# Reading an antibody interface on an AlpA family protein

The target is an AlpA family phage regulatory protein from Vibrionaceae, and the binder is an antibody Fv.

Target sequence: MDNEKPKLISMDSLLIRYSPFAKKDGENFTKKGLYNWRKNRSYPEPVITTPRLVWRIADVEAWEIEQGYDFL

Starting design: VH: QVQLVQSGAEVKKPGASVKVSCKASGYIFTNYIINWVRQAPRQGLEWMGMIFIALGRTRYAQKFKDRVTMTRDTSTSTVYMELSSLRSEDTAVYYCARPAPGNPENIGAYWGQGTLVTVSS VL: DIVMTQTPLSLSVTPGQPASISCRSSESVLQPNGDNRLYWYLHKPGQPPQLLIYLASNRASGVPDRFSGSGSGTDFTLKISRVEAEDVGVYYCMQNRKVTATFGGGTKVEIK

The predicted pose of the binder on its target:
């Protein structure tokens, strides 16, 4: 029986992943932008909070599909 | 200014492959998705696929997924679309396009000039 | 794939008169955040496509205010309040609610 360990993704990797959402050329998607999504758009909560924020990729991808962002 | 400059027109025989280039300038290349859209004579616009430059991740329309490969070269800020096993129906103008900032889901606010690929015997 | 159906296939319009183009999608293009993933393009011969309307109702930069988009879910309309000679071309609706973006069949607008 195969058990699959959940894949994790860091804050820094998410900021790169969401770079197309930066509002202006020459700017990056920021931690504040991701915080806004957590607060106002039901972005999934991290599964690890210390020493740094880390998410389960499955949760991130589920949210992206719901939003129509599965082109990421 | 954002610019997308494509390679020149090509004439190909059925069964061959074509590789169209799209050189980007005027913005941070790796921050964006590039889409490819074509139009055959007397036909509508048709989305072929996209590449997210930072990750090299591709998504292809089902119609093309067995014949299309999209790649990028970050050192030259260039995207490539290669279409193999060409048929006469692949005769079209091929466009690369980049979305507006903050709206990656639209296909293109900025477009290349188009590349005519003619497939004939 | 989401099928986009445009009507009419063509319009012949007297200059200065209004025009209206309908687009219907086979599935809703509405996002949870309230945005409709619906776009209008104008394609003139010899030029690349031009984005006119994004997210159903917002005019792209440089697009005259005689163009307006409306609708939600599956039914959308592009209106041109007073058609001018420069508006001639083929208009396409497009959705990108799903990864496979799809275009309508196009509506050709001509001047009588």
């Amino acid at each position: 029986m195969d058990n699959e360990k959940p894949k994790l993704i860091s804050m820094d990797s998410l900021l790169i992943r969401y770079s197309p959402f930066a509002k202006k050329d020459g700017e990056n998607f920021t931690k504040k932008g991701l915080y806004n999504w957590r607060k106002n758009r039901s972005y999934p909560e991290p599964v690890i909070t210390t020493p740094r924020l880390v998410w389960r990729i499955a949760d991130v991808e589920a949210w992206e599909i719901e939003q129509g962002y599965d082109f990421l | 200014q954002v610019q997308l400059v494509q390679s020149g027109a090509e004439v190909k025989k059925p069964g061959a492959s074509v590789k169209v280039s799209c050189k980007a300038s005027g913005y941070i290349f790796t921050n964006y998705i590039i889409n490819w859209v074509r139009q055959a004579p007397r036909q509508g616009l048709e989305w072929m696929g996209m590449i997210f430059i930072a990750l090299g991740r591709t998504r292809y329309a089902q119609k093309f997924k067995d014949r299309v490969t999209m790649t990028r070269d970050t050192s030259t800020s260039t995207v490539y679309m290669e279409l193999s096993s060409l048929r006469s129906e692949d005769t079209a103008v091929y466009y690369c396009a980049r979305p507006a900032p903050g709206n990656p889901e639209n296909i293109g606010a900025y477009w290349g000039q188009g590349t005519l690929v003619t497939v004939s015997s | 794939d989401i099928v986009m159906t445009q009507t009419p296939l063509s319009l012949s319009v007297t200059p200065g008169q209004p025009a209206s183009i309908s687009c219907r999608s086979s599935e809703s293009v509405l996002q949870p955040n309230g945005d409709n993933r619906l776009y209008w393009y104008l394609h003139k011969p010899g030029q690349p496509p031009q984005l006119l309307i994004y997210l159903a109702s917002n005019r792209a930069s440089g697009v005259p205010d005689r163009f307006s988009g409306s609708g939600s879910g599956t039914d959308f309309t592009l209106k041109i309040s007073r058609v001018e000679a420069e508006d001639v071309g083929v208009y396409y609706c497009m959705q990108n609610r799903k990864v496979t973006a799809t275009f309508g069949g196009g509506t050709k607008v001509e001047i009588k």

Binder residues carry HC for heavy chain or LC for light chain, and unprefixed residues belong to the target. Numbering runs sequentially along each chain, without an antibody scheme.

The site has two stretches, each running from helix into loop: Ile16 to Asn28, and Glu66 to Leu72. The heavy chain's binding loops (CDRs) reach both, while the light chain sits along the second. All structures here are predictions, and changes in binding come from a computational model's assessment of them rather than from measurement. Each step modifies the baseline, the best design so far.

## The heavy chain along Ser19 to Gly26

Step 1, HC N31S, is predicted to be harmless but no improvement, so the baseline stays. HC Asn31 rests against Ser19 and hydrogen-bonds to it through its own backbone. Serine bonds to the backbone of Gly26 instead, apparently an even trade.

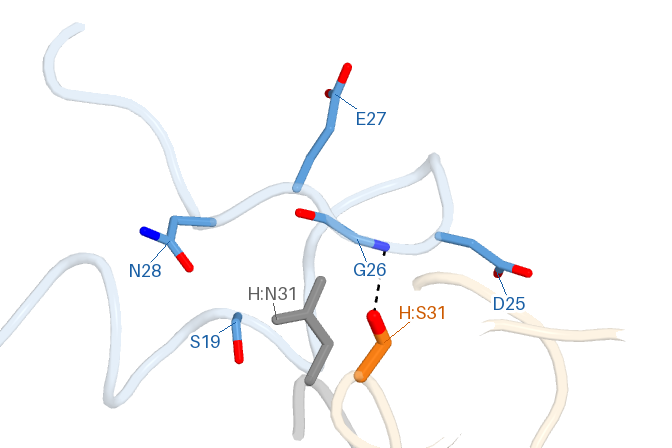
HC N31S with the old side chain in gray, the new one in orange, and target residues Ser19 and Asp25 to Asn28 in blue. Each close-up shows one of several predicted models, with close polar atoms joined by dashes; only those that persist from model to model count as bonds in the text.

Step 2, HC R98H/N103L, ranks far lower and is dropped. HC Arg98 forms a salt bridge with Asp25 in the baseline, while HC Asn103 only grazes Pro20. A shorter, mostly neutral histidine would probably lose that bridge, but the variant cannot be placed reliably on the target, so its contacts are unknown.

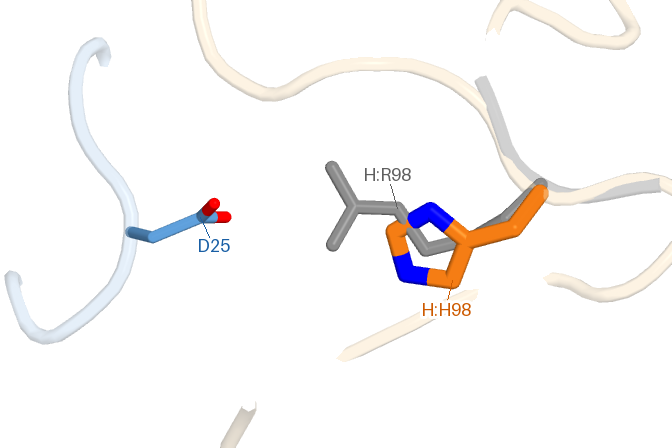
HC R98H and Asp25, with the variant laid onto the earlier design's pose.

## The light chain beside Gly68

In step 3, LC Q31M/K98Y is predicted to bind better and becomes the baseline. LC Gln31 makes only glancing contacts, whereas the flexible, nonpolar methionine settles against Gly68. LC Lys98 brushes Asp70, and its tyrosine replacement finds no stable partner. Elsewhere, HC Asn31 gains a hydrogen bond to Asn28, while light-chain bonds to the Glu66 and Gln67 backbone disappear. The new packing may contribute, but neither replacement is tested alone.

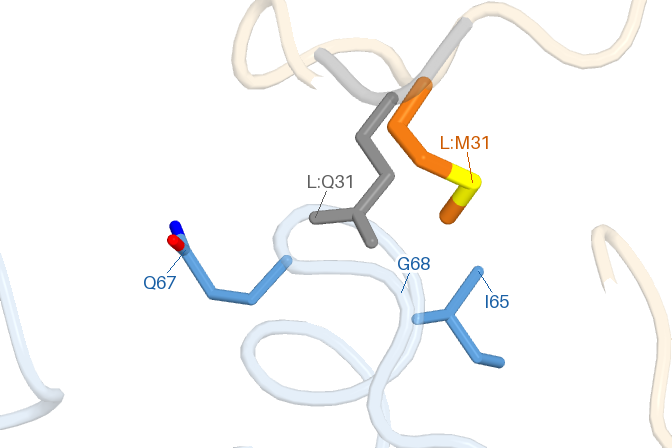
LC Q31M near Ile65, Gln67 and Gly68, with the old binder laid onto the new pose.

## Around Arg17, Pro20 and Phe71

Step 4 makes the single replacement HC F52H, which is predicted to be helpful and is carried forward. Phenylalanine lies against Arg17, Pro20 and Leu72. Histidine gives up Leu72 but keeps the other packing and adds a hydrogen bond to the Arg17 backbone. Nearby, HC Ile33 now meets Pro20 and HC Leu55 meets Arg17. A compact ring with polar nitrogens seems well suited to a spot offering both a packing surface and an accessible backbone.

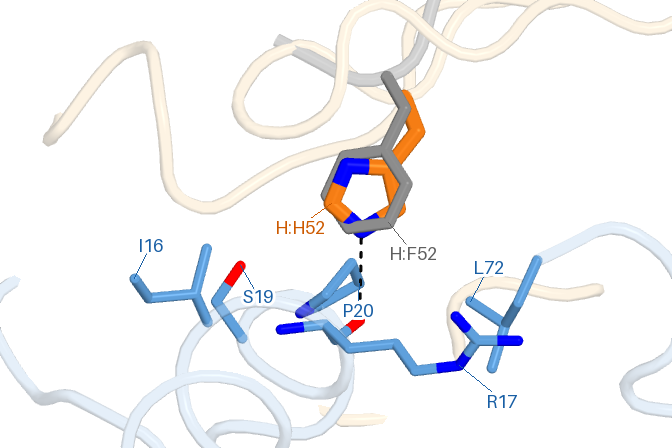
HC F52H among Ile16, Arg17, Ser19, Pro20 and Leu72.

With HC P104W, step 5 is predicted to bind much worse, and proline stays. HC Pro104 nestles against Pro20, Phe21 and Phe71, joining the two stretches of the site. Tryptophan keeps the phenylalanines and reaches Tyr69, but loses Pro20. Although HC Arg59 gains a salt bridge with Asp70, the extra bulk or the loss of proline's rigidity may cost more.

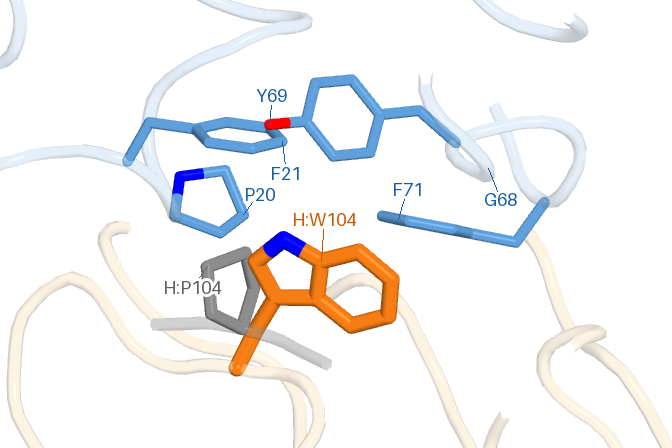
HC P104W beside Pro20, Phe21, Gly68, Tyr69 and Phe71.

Step 6 tries HC I33F/H52N, which ranks far below the baseline and is set aside. HC Phe33 touches Pro20 and Phe71, as the isoleucine does, but HC Asn52 loses histidine's hold on Arg17 and Pro20. HC Met50 also comes away from Phe71. Polarity without a ring may be insufficient at HC 52, though crowding by the new phenylalanine could also matter.

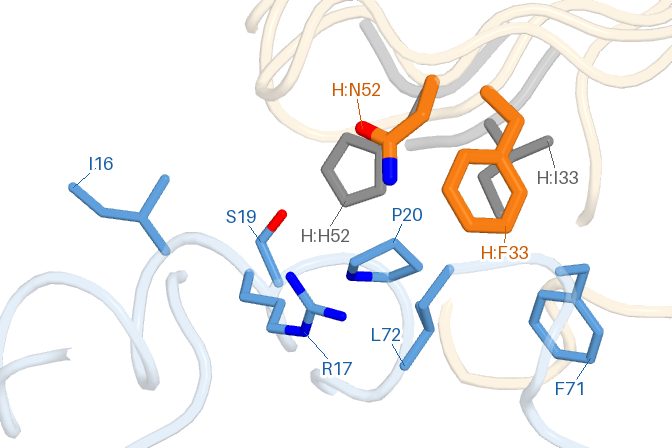
HC I33F/H52N with Ile16, Arg17, Ser19, Pro20, Phe71 and Leu72.

Step 7, HC N31F/LC N33Y, is predicted to be harmful and is not kept. HC Asn31 hydrogen-bonds to Asn28 and the Glu27 backbone. Phenylalanine spreads over that loop, but its ring cannot make those bonds. LC Tyr33 turns asparagine's faint contact with Arg41 and Gln67 into packing and bonds to Tyr69. Meanwhile, HC Ile33 and HC His52 both lose Pro20, so the added surface apparently fails to repay what is lost.

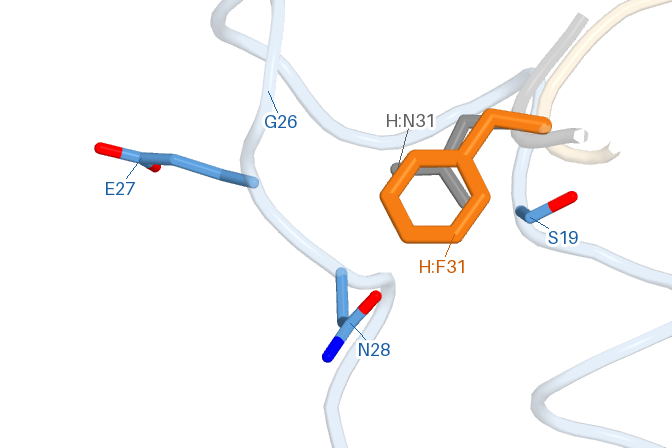
HC N31F next to Ser19, Gly26, Glu27 and Asn28.

HC L55F/P104G, in step 8, ranks much lower, leaving the baseline unchanged. The replacements alter HC Leu55, which leans on Arg17, and remove the proline ring that meets Pro20, Phe21 and Phe71. Glycine could loosen CDR-H3, but no trustworthy pose emerges to support that idea or to separate the two effects.

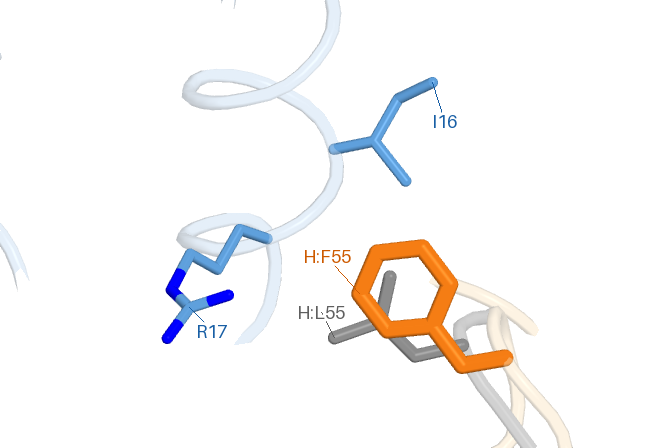
HC L55F near Ile16 and Arg17, with the variant laid onto the earlier design's pose.

Step 9 introduces HC I33Y/N106I. It ranks higher, and both replacements enter the baseline. HC Tyr33 covers Pro20 and Phe71 just as isoleucine does, and HC 106 has no lasting target contact before or after. The visible gains lie elsewhere: the HC Thr30 backbone bonds to Ser19, HC Leu55 meets Ile16, and LC Val99 meets Phe71. Other packing is lost, so the contacts do not clearly explain the improvement.

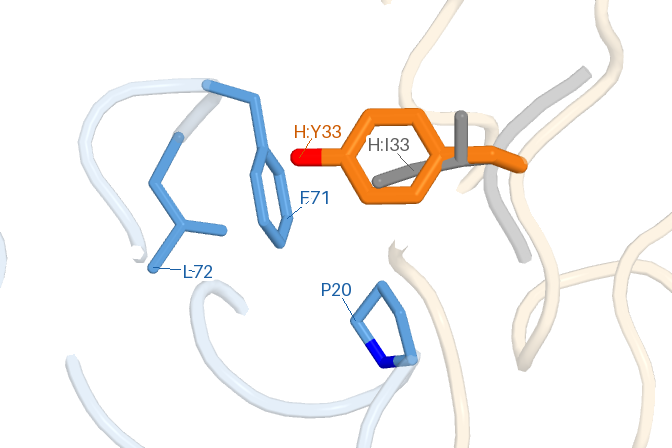
HC I33Y alongside Pro20, Phe71 and Leu72.

## Asp25 and the Gly68 to Leu72 tail

For step 10, HC Y32H/LC R37W is predicted to bind far worse and is discarded. Histidine preserves the hydrogen bond from HC Tyr32 to Asp25. Tryptophan exchanges the bond between LC Arg37 and the Gly68 backbone for packing against Gly68 and Tyr69. HC Arg59 also loses its bond to Leu72, and HC His52 its packing on Arg17. A weaker grip on the tail's backbone is one plausible cause.

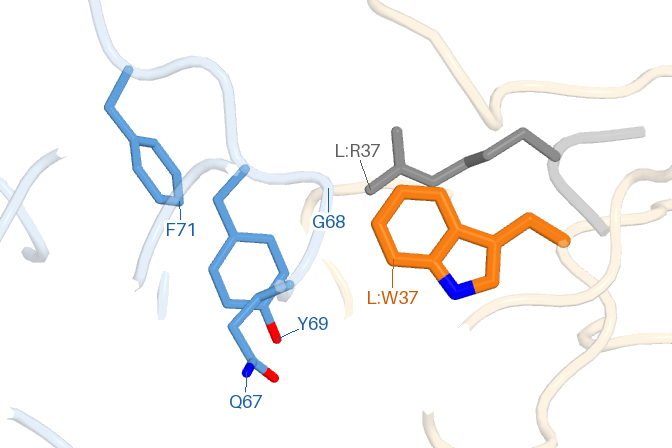
LC R37W beside Gln67, Gly68, Tyr69 and Phe71.

Step 11, HC G56N/LC V99G, ranks lower, so neither replacement is retained. HC 56 makes no steady contact as glycine or asparagine. LC Val99 sits against Asp70 and Phe71, whereas glycine, lacking a side chain, scarcely reaches Phe71. Lost packing is a reasonable explanation, although replacing the glycine in CDR-H2 could also strain that loop.

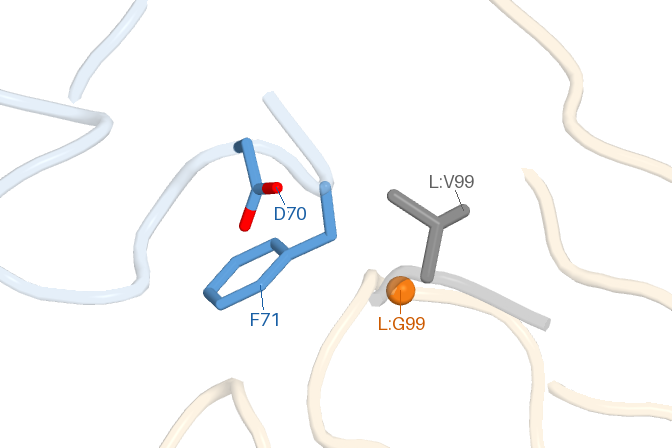
LC V99G with Asp70 and Phe71.

The pair in step 12, HC Y32L/LC Y98D, is predicted to be very harmful, and the baseline holds. Leucine has no hydroxyl to continue the bond from HC Tyr32 to Asp25. LC Tyr98 only skims Asp70 and aspartate makes no stable contact, but neighbouring LC Val99 loses Asp70 and Phe71. Both the missing bond and a new negative charge near Asp70 may count against it.

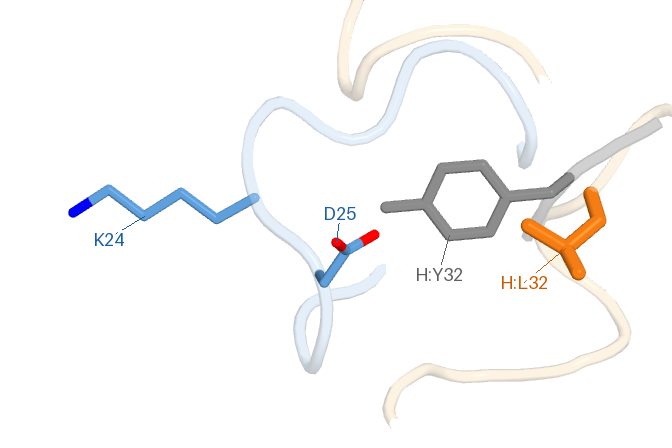
HC Y32L near Lys24 and Asp25.

Step 13 tests HC R98N/LC M31G, which ranks far lower and goes no further. Asparagine loses the salt bridge from HC Arg98 to Asp25, and glycine loses the packing of LC Met31 on Gly68. Neither finds another partner. A new salt bridge between HC Arg57 and Glu61 apparently cannot compensate, though each replacement's share of the loss is unknown.

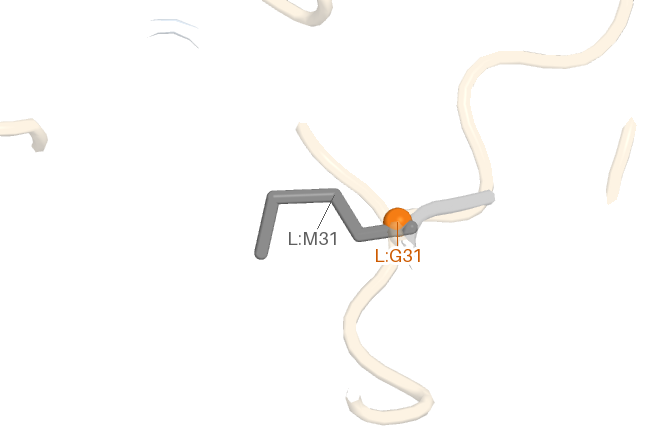
LC M31G with the old binder laid onto the new pose and no target residue close enough to draw.

In step 14, HC I28F alone is predicted to bind much worse, so isoleucine remains. HC Ile28 rests on Gly26. Phenylalanine keeps that contact, packs against Asp25 and bonds to it through its own backbone. However, the HC Arg98 salt bridge to Asp25 disappears, along with the HC Asn31 bond to Asn28 and the HC Pro101 contact with Lys24. The larger residue seems to gain its contacts at its neighbours' expense.

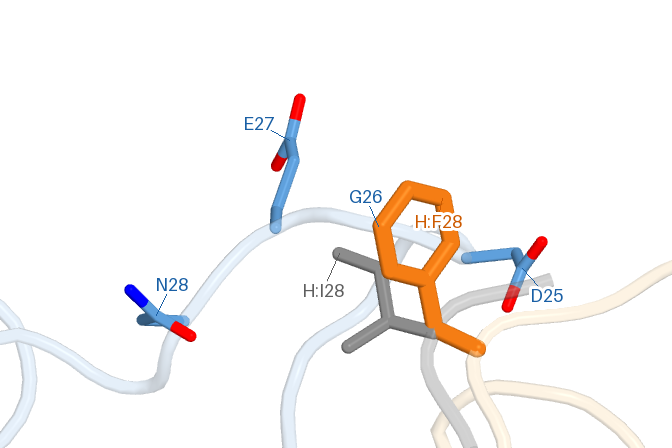
HC I28F beside Asp25, Gly26, Glu27 and Asn28.

## CDR-H2 between helix and tail

Step 15, HC H52Y/R59M, ranks far below the baseline and is not adopted. Tyrosine keeps Pro20 but loses histidine's contacts with Arg17, bonding to the Ile16 backbone instead. Methionine lies against Phe71, yet cannot reproduce the hydrogen bonds from HC Arg59 to the backbone of Asp70, Phe71 and Leu72. Either change could account for the drop.

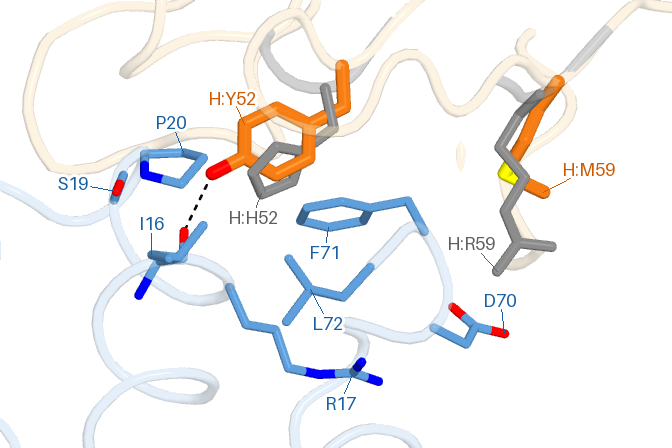
HC H52Y/R59M with Ile16, Arg17, Ser19, Pro20 and Asp70 to Leu72.

## The whole interface

The best design is the baseline from step 9, carrying HC I33Y/F52H/N106I and LC Q31M/K98Y. It is predicted to bind far better than the start, and its interface is modelled with confidence.

Final design: VH: QVQLVQSGAEVKKPGASVKVSCKASGYIFTNYYINWVRQAPRQGLEWMGMIHIALGRTRYAQKFKDRVTMTRDTSTSTVYMELSSLRSEDTAVYYCARPAPGNPEIIGAYWGQGTLVTVSS VL: DIVMTQTPLSLSVTPGQPASISCRSSESVLMPNGDNRLYWYLHKPGQPPQLLIYLASNRASGVPDRFSGSGSGTDFTLKISRVEAEDVGVYYCMQNRYVTATFGGGTKVEIK

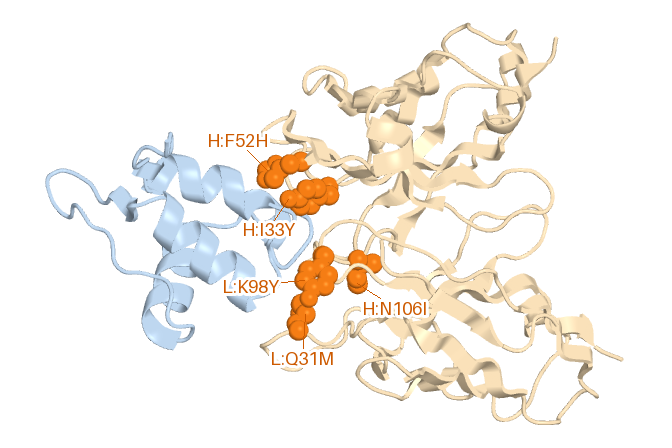
The final complex, with the target in pale blue, the binder in pale orange and side chains that differ from the start as orange spheres.

At the centre, the predictions favor close packing over Pro20, Phe21 and Phe71: proline at HC 104, supported by tyrosine at HC 33, methionine at HC 50 and valine at LC 99. At HC 52 they favor histidine, a small ring that both packs and bonds to the Arg17 backbone. It is the only improvement isolated by a single replacement.

Around that centre, the higher-ranked designs keep polar partners: HC Arg98 and HC Tyr32 for Asp25, a small polar residue at HC 31, and HC Arg59 and LC Arg37 for the tail's backbone, with LC Met31 resting on Gly68. Most of these preferences come from paired replacements and are less certain.

The predictions argue most directly against bulky aromatics at HC 28 and HC 104. More tentatively, they discourage glycine where a side chain packs, negative charge near Asp70, and trading a salt bridge or hydrogen bond for extra nonpolar surface.